Scientist: The target is a NIPSNAP domain-containing protein from Pseudomonadota, and the binder is an antibody Fv.

Target: MNHYLIELYTPNAVWQALPIQERQQYLADVGAAMGGLSNLGVELLTLTEIDTAVDQSSHHRFMGIWRFPNQQARDALLTGIQASGWYDYFDHVNAAGTEGDFQQHLDALAKF

Starting design: VH: EVTLKESGPALVKPTQTLTLTCTFSGFSMTSYRFRAGWIRQPPGKALEWLANINLLDKKRYNPSLKNRLTISKDTSKNQVVLTMTNMDPVDTATYYCARLKFGTFDVWGQGTMVTVSS VL: DIQMTQSPSSLSASVGDRVTITCLASEDILWFVAWYQQKPGKAPKLLIYAADTLESGVPSRFSGSGSGTDYTLTISSLQPEDFATYYCQQGRSTHLTFGGGTKVEIK

The predicted pose of the binder on its target:
């Protein structure tokens, strides 16, 4: 069963206080560590800047969307993000879910 | 090259407070990679994690010892300091500092032996 | 806290033998396992991180494997310099824990 993670994030003041060479090196290390996760079936769907012109848009500046074959792969990515110190540098929110069914979703909303 | 060196007393009396200093060379505390921890090993026994600290002064402590431990850093001296209160003979161990990277200790100091006895 | 149970506590083997050391975690540690080698009187040395990735400069006879709660360090052909104690360590939790160690003695 597919699992999904949506991330929204914005560089914070701590990130902006780092010299640009340190920022570049940190991102290179994160990118290299993410290469190791691809063997677990972690699939990156997109990493992009947010289009803020969309109605009801998030105030965050960046987004990532990920797909996973199982919960263990999703949890490995989340643990790796925490271990990298990502949340020290980025204000970040996560939304996690699984493969959905349209009618079951409508039923769940009706019962909320 | 990144090197770490522990310094502090070799002998401490019971009830006294131990202060250990770890000095970094070849690595800046202002770098995103700055994370350091302390680990101890009683003679002939297993490794035990004590505490760690990062660039942002985020601190983690071994829960069984947290009321006796304080970790801090001195950026101007490139040092990390561990303080452990109310020392007891069972705390006799070699104390290591090490760099923490992604939950793993990739560079270790040589260690310093601390004996607690009357 | 995550408990790490390492086995065996000691073993004797001959040069050239395949040696296997296991580590059992009290809960899923999601491949966040490191393995360390410690020779008498020396500091530990990182061998493997992320369950299966060799640290730079570590001989290829060392390998790591496993998933979930069960992880293994293997030495494919034991060498005289591999006489040491080996420790596993979980990095999933912010409260880091080590296994009890495995002493490898050469027959």
């Amino acid at each position: 069963m597919n699992h999904y993670l949506i991330e929204l994030y914005t560089p914070n003041a701590v990130w902006q206080a780092l010299p640009i060479q340190e920022r570049q090196q940190y991102l290179a290390d994160v990118g290299a560590a993410m290469g190791g996760l691809s063997n677990l079936g972690v699939e990156l769907l997109t990493l992009t800047e947010i289009d803020t012109a969309v109605d009801q848009s998030s105030h965050h500046r960046f987004m990532g969307i990920w797909r996973f074959p199982n919960q263990q792969a999703r949890d490995a990515l989340l643990t790796g993000i925490q271990a990298s110190g990502w949340y020290d540098y980025f204000d970040h929110v996560n939304a996690a879910g699984t493969e959905g069914d349209f009618q079951q979703h409508l039923d769940a909303l009706a019962k909320f | 090259e990144v090197t770490l060196k522990e310094s502090g007393p070799a002998l401490v009396k019971p009830t006294q407070t131990l202060t250990l200093t770890c000095t970094f060379s070849g690595f800046s505390m202002t770098s995103y990679r700055f994370r350091a921890g302390w680990i101890r090993q009683p003679p002939g026994k297993a490794l035990e994690w004590l505490a760690n600290i990062n660039l942002l002064d985020k601190k983690r402590y071994n829960p069984s010892l947290k009321n006796r431990l304080t970790i801090s850093k001195d950026t101007s001296k490139n040092q990390v300091v561990l303080t452990m209160t109310n020392m007891d003979p069972v705390d006799t161990a070699t104390y290591y500092c090490a760099r923490l990277k992604f939950g793993t200790f990739d560079v270790w100091g040589q260690g310093t032996m601390v004996t607690v006895s009357s | 806290d995550i408990q790490m149970t390492q086995s065996p506590s000691s073993l004797s083997a001959s040069v050239g033998d395949r040696v296997t050391i296991t580590c059992l975690a009290s809960e899923d540690i999601l491949w966040f396992v490191a393995w360390y080698q410690q020779k008498p009187g020396k500091a530990p040395k990182l061998l493997i991180y992320a369950a299966d990735t060799l640290e730079s400069g570590v001989p290829s006879r060392f390998s790591g494997s496993g998933s979930g709660t069960d992880y293994t360090l293997t030495i494919s052909s034991l060498q005289p310099e591999d006489f040491a104690t080996y420790y596993c360590q979980q990095g999933r939790s912010t409260h880091l824990t080590f296994g009890g160690g495995t002493k490898v003695e050469i027959k």

How does it sit, numbering each chain sequentially?

Colleague: Heavy Ser31, Tyr32 and Arg33 meet the target helix spanning Glu22 to Asp29. Heavy Arg35, Asn54, Leu56 and Lys58 surround target Asp88. The light chain covers target Leu40 and the helical stretch from Gln72 to Gly80. All structures and binding effects here are computed estimates that experiments would have to confirm.

Scientist: The first round changes heavy serine 31 to aspartate and heavy asparagine 54 to leucine. The originals hydrogen-bond to target Glu22 and Asp88, respectively. Is this worth synthesizing for tighter binding?

Colleague: No, it's predicted to bind far worse. No reliable pose emerges, but aspartate could repel Glu22, and leucine's side chain cannot hydrogen-bond to Asp88. Either might be responsible.

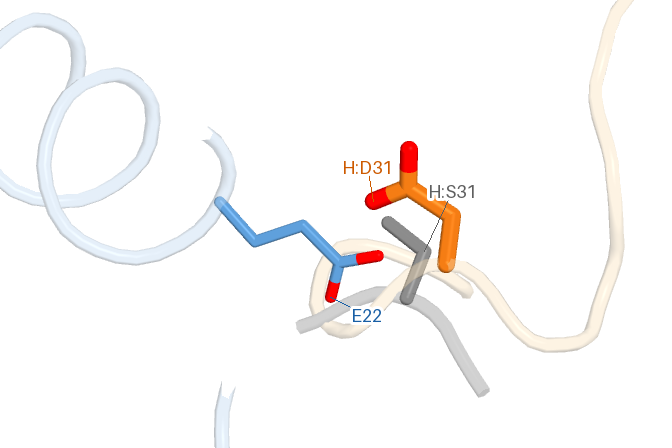
Heavy serine 31 to aspartate near target Glu22, with the old side chain gray, the new one orange and the target blue. Here and below, any dashes link polar atoms that lie close in one sampled model; only those that persist from model to model count as bonds in the text.

Scientist: Light Arg92 rests against target Thr79. Should I expect light arginine 92 to glutamine to boost binding?

Colleague: No, expect a decline. Its placement is uncertain, so I can only suggest that arginine's reach or charge helps here.

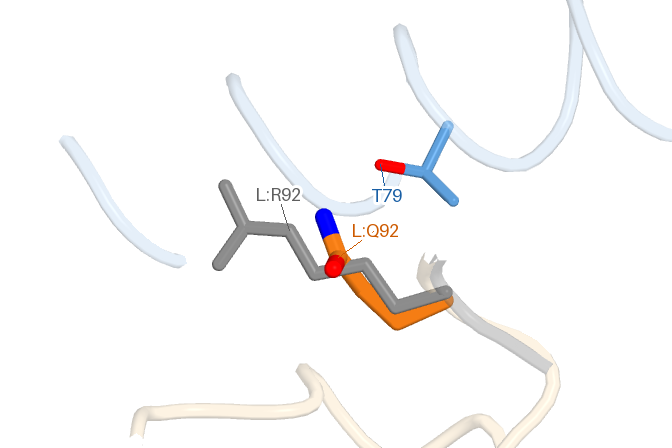
Light arginine 92 to glutamine near target Thr79.

Scientist: Heavy Leu56 contacts target Val14 and Asp88, while light Thr94 grazes target Gln82. Assume heavy leucine 56 to glycine and light threonine 94 to glutamine. Would binding drop?

Colleague: No, it's predicted to stay about level, so the start remains the baseline. Glycine only brushes Val14, while glutamine packs against Gln82 and hydrogen-bonds to it. That gain may offset the lost packing.

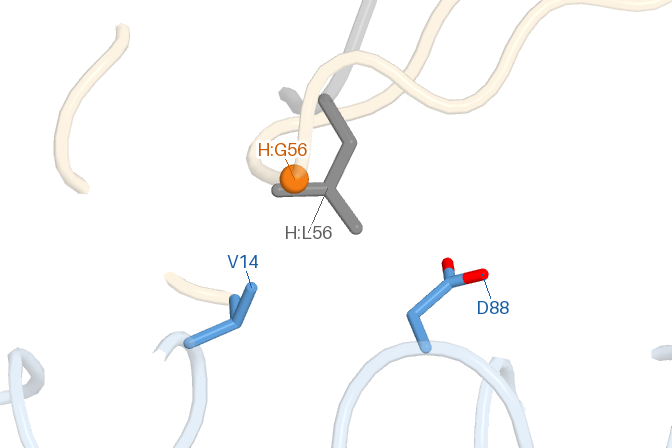
Heavy leucine 56 to glycine near target Val14 and Asp88.

Scientist: Rank heavy leucine 56 to tryptophan, at that same Val14 and Asp88 patch of the target, against the baseline.

Colleague: The baseline is predicted to bind far more strongly. The variant has no dependable pose; the large indole may not fit.

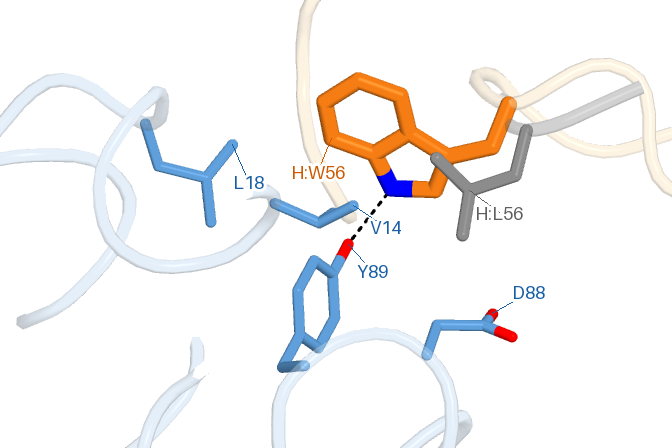
Heavy leucine 56 to tryptophan near target Val14, Leu18, Asp88 and Tyr89.

Scientist: Light Leu30 touches target Gln72, Asp75 and Ala76, and light Trp31 touches target Leu40 and Ala76. Does light leucine 30 to lysine with light tryptophan 31 to valine improve recognition?

Colleague: No, predicted recognition worsens sharply. The new contacts are unresolved, but adding a charge while shrinking its neighbour could strip away hydrophobic packing.

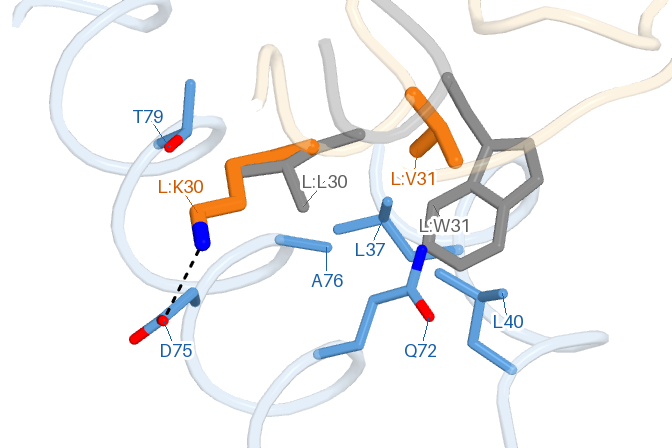
Light leucine 30 to lysine and tryptophan 31 to valine near target Leu40, Gln72, Asp75 and Ala76.

Scientist: Light Phe32 lies over target Ala76, Thr79 and Gly80, sharing Thr79 with light Arg92. Is light phenylalanine 32 to histidine plus light arginine 92 to histidine better, worse or the same?

Colleague: Far worse, in the prediction, with no trustworthy pose. Small alanine and glycine leave a flat surface that may prefer a nonpolar ring, though losing the arginine could contribute too.

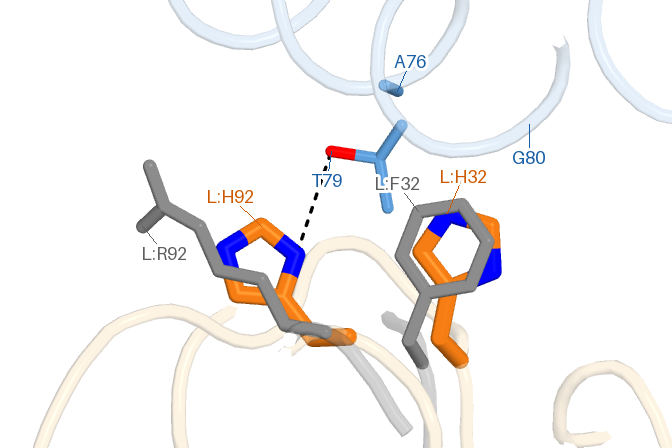
Light phenylalanine 32 to histidine and arginine 92 to histidine near target Ala76, Thr79 and Gly80.

Scientist: Heavy Tyr32 lies against target Glu22, Gln25 and Tyr26 and hydrogen-bonds to Asp29. Heavy Phe102 touches target Ser84. Is heavy tyrosine 32 to serine with heavy phenylalanine 102 to leucine worth making?

Colleague: No, weaker binding is expected. The geometry is uncertain, but removing two aromatic rings probably reduces the buried surface.

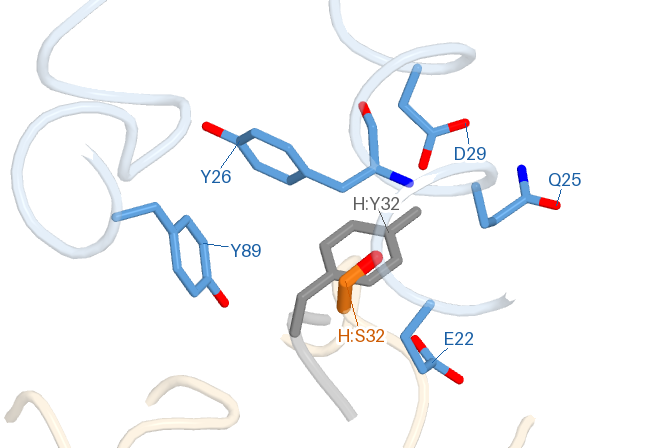
Heavy tyrosine 32 to serine near target Glu22, Gln25, Tyr26 and Asp29.

Scientist: Should I expect a boost from heavy leucine 56 to isoleucine with heavy lysine 101 to histidine? The leucine contacts target Val14 and Asp88; the lysine has no steady target partner.

Colleague: Yes, a boost is predicted, and both mutations enter the baseline. Isoleucine keeps those contacts, and histidine just reaches target Asp29. Heavy Tyr32 adds packing with Asp29 and a backbone hydrogen bond to target Glu22, while heavy Phe102 gains target Ala33. The loops may settle more closely, though neither mutation can be credited alone.

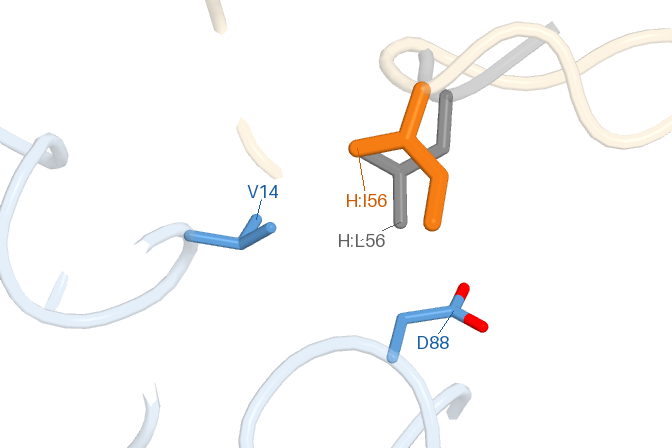
Heavy leucine 56 to isoleucine near target Val14 and Asp88.

Scientist: Light Trp31 now touches target Leu40, Gln72 and Ala76. Assume light tryptophan 31 to isoleucine. Does binding drop?

Colleague: No, it's predicted to rise, making this the baseline. Isoleucine keeps only the Leu40 contact, so added contacts don't explain the gain. Perhaps a compact aliphatic group fits that leucine with less strain.

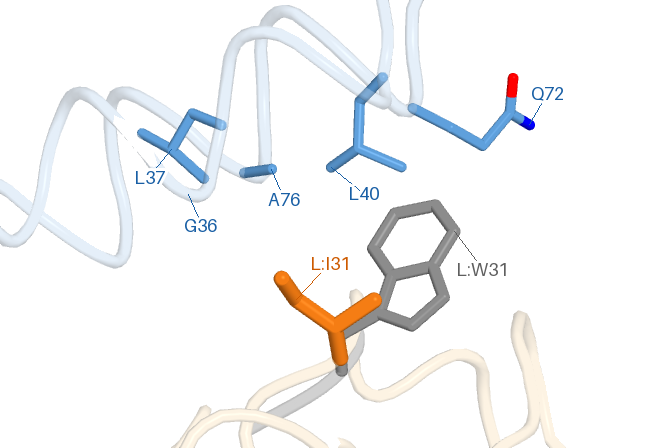
Light tryptophan 31 to isoleucine near target Leu37, Leu40, Gln72 and Ala76.

Scientist: Heavy Tyr32 spans target Glu22, Gln25, Tyr26 and Asp29. Which binds more strongly, heavy tyrosine 32 to glutamine or the baseline?

Colleague: The baseline, as modelled. Glutamine keeps the hydrogen bonds but loses packing with Gln25 and Asp29, suggesting that the ring itself matters. The salt bridge from heavy Arg35 to target Asp88 also disappears.

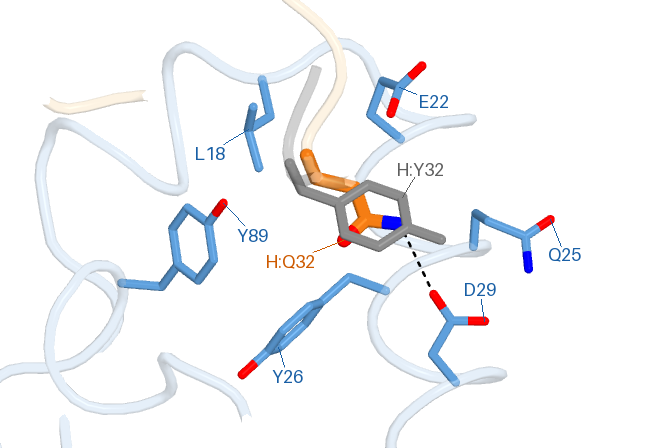
Heavy tyrosine 32 to glutamine near target Glu22, Gln25, Tyr26 and Asp29.

Scientist: Does light leucine 30 to glutamine improve recognition where the leucine meets target Gln72, Asp75 and Ala76?

Colleague: No, predicted recognition worsens. Glutamine gains a hydrogen bond to target Thr79 but leaves Gln72. That bond may not repay the cost of pulling an amide out of water.

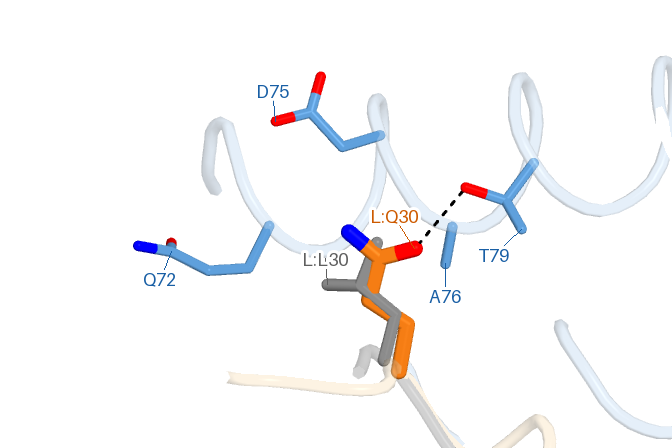
Light leucine 30 to glutamine near target Gln72, Asp75, Ala76 and Thr79.

Scientist: This round pairs heavy alanine 36 to isoleucine in CDR-H1 with heavy threonine 104 to valine in CDR-H3. Neither original steadily touches the target. Better, worse or the same?

Colleague: Predicted binding is far better, and both join the baseline. Neither new residue makes steady contact, and light Arg92 loses target Thr79, so the contacts offer no explanation. The more hydrophobic side chains might brace the loops from within.

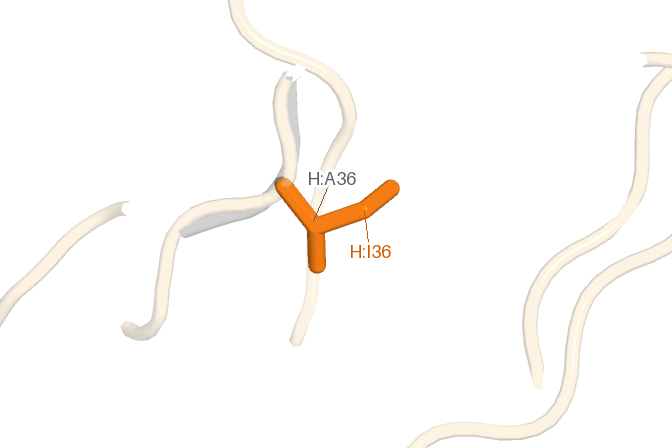
Heavy alanine 36 to isoleucine, with no target residue close enough to draw.

Scientist: Heavy Phe102 now nestles among target Tyr26, Asp29, Val30, Ala33 and Ser84. Light Leu30 still meets target Gln72, Asp75 and Ala76. Is heavy phenylalanine 102 to tryptophan with light leucine 30 to aspartate worth synthesizing?

Colleague: No, it's expected to bind far worse. Tryptophan trades Tyr26 and Asp29 for target Gly80, aspartate retains only Ala76, and light Ile31 loses target Leu40. Extra bulk may shift the interface, and Asp75 may repel the new charge.

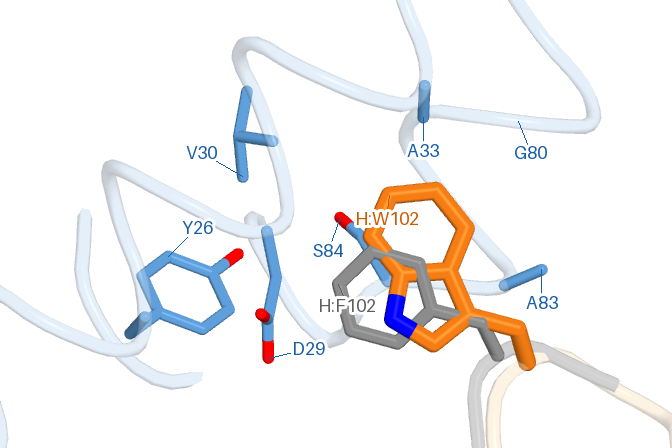
Heavy phenylalanine 102 to tryptophan near target Tyr26, Asp29, Val30, Ala33, Gly80 and Ser84.

Scientist: Heavy Ile56 contacts target Val14 and Asp88, and light Asp28 skims target Gln72. Should heavy isoleucine 56 to leucine with light aspartate 28 to isoleucine boost binding?

Colleague: No, expect a decline. Both positions keep their partners, but heavy Leu55 loses target Tyr89 and light Thr94 loses target Gln82. Either mutation might nudge the neighbouring loops.

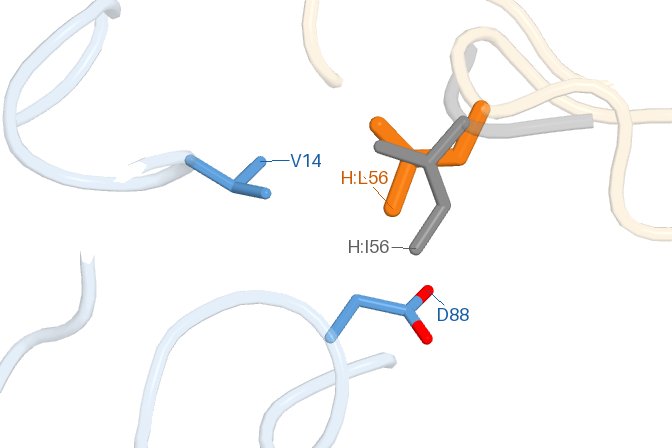
Heavy isoleucine 56 to leucine near target Val14 and Asp88.

Scientist: Heavy Arg35 forms a salt bridge with target Asp88. With heavy arginine 35 to asparagine, would binding drop?

Colleague: No, it's predicted to stay roughly level, and the baseline keeps arginine. Asparagine has no lasting target contact, while light Arg92 regains target Thr79. Heavy Asn54 and Lys58 may be enough to satisfy Asp88.

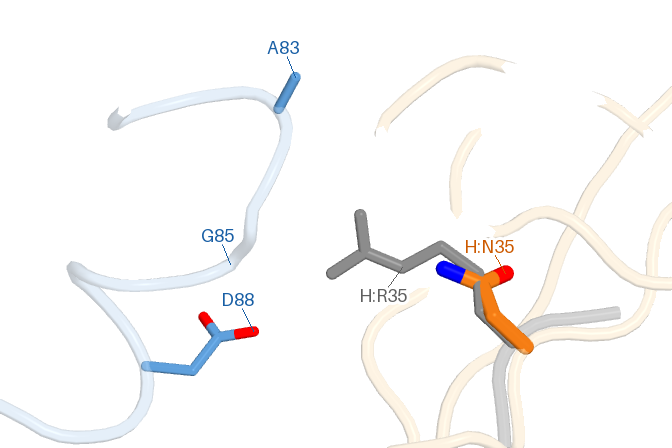
Heavy arginine 35 to asparagine near target Ala83, Gly85 and Asp88.

Scientist: Heavy Leu55 leans on target Tyr89, and light Val33 has no steady target contact. Rank heavy leucine 55 to phenylalanine plus light valine 33 to leucine against the baseline.

Colleague: The baseline is predicted to bind more strongly. Phenylalanine keeps Tyr89 and adds target Leu18, while light Leu33 stays off the target. Light Arg92 regains target Thr79, but light Thr94 loses target Gln82. These contacts don't clearly explain the decline; either larger side chain could distort its loop.

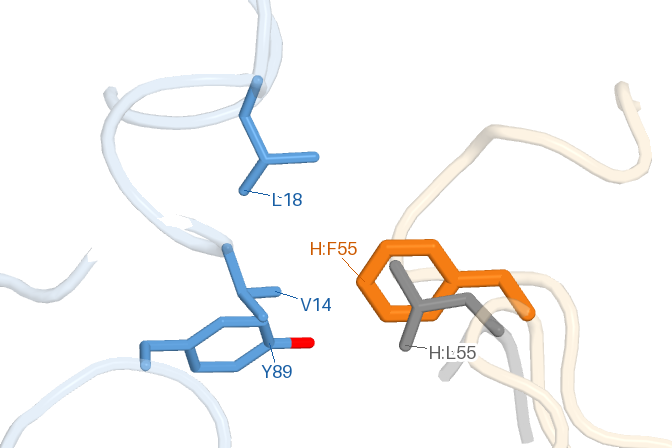
Heavy leucine 55 to phenylalanine near target Val14, Leu18 and Tyr89.

Scientist: Which design ranks best overall?

Colleague: The one carrying heavy alanine 36 to isoleucine, leucine 56 to isoleucine, lysine 101 to histidine and threonine 104 to valine, plus light tryptophan 31 to isoleucine. It's predicted to bind far better than the start, with a confidently modelled interface.

Final design: VH: EVTLKESGPALVKPTQTLTLTCTFSGFSMTSYRFRIGWIRQPPGKALEWLANINLIDKKRYNPSLKNRLTISKDTSKNQVVLTMTNMDPVDTATYYCARLHFGVFDVWGQGTMVTVSS VL: DIQMTQSPSSLSASVGDRVTITCLASEDILIFVAWYQQKPGKAPKLLIYAADTLESGVPSRFSGSGSGTDYTLTISSLQPEDFATYYCQQGRSTHLTFGGGTKVEIK

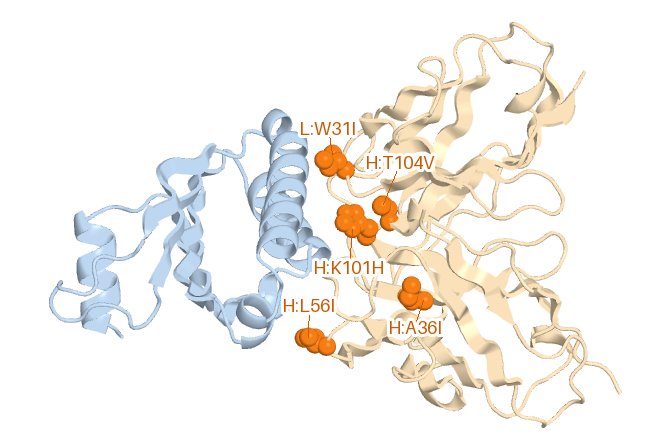
The final complex, with the target pale blue, the binder pale orange and side chains that differ from the start as orange spheres.

Scientist: What does this target want from a binder?

Colleague: The predictions favor aromatic rings against the target helix bearing Tyr26 and Asp29: heavy Tyr32 and Phe102, with heavy His101 hydrogen-bonding to Asp29 in the final model. Target Asp88 takes polar partners, heavy Asn54 and Lys58, while heavy Arg35 looks replaceable. Medium hydrophobic side chains at heavy Leu55 and Ile56 cover target Tyr89 and Val14.

On the light chain, they favor aliphatic Leu30 and Ile31 beside aromatic Phe32, covering target Leu40 and the helix around Ala76. Behind the interface, they favor heavy Ile36 and Val104 as a pair.

They argue against tryptophan at heavy 56 and glutamine at heavy 32, light 30 or light 92. Less certainly, because these mutations come paired with others, they also discourage charge at light 30, an acid facing target Glu22, and extra bulk at heavy 55 or 102.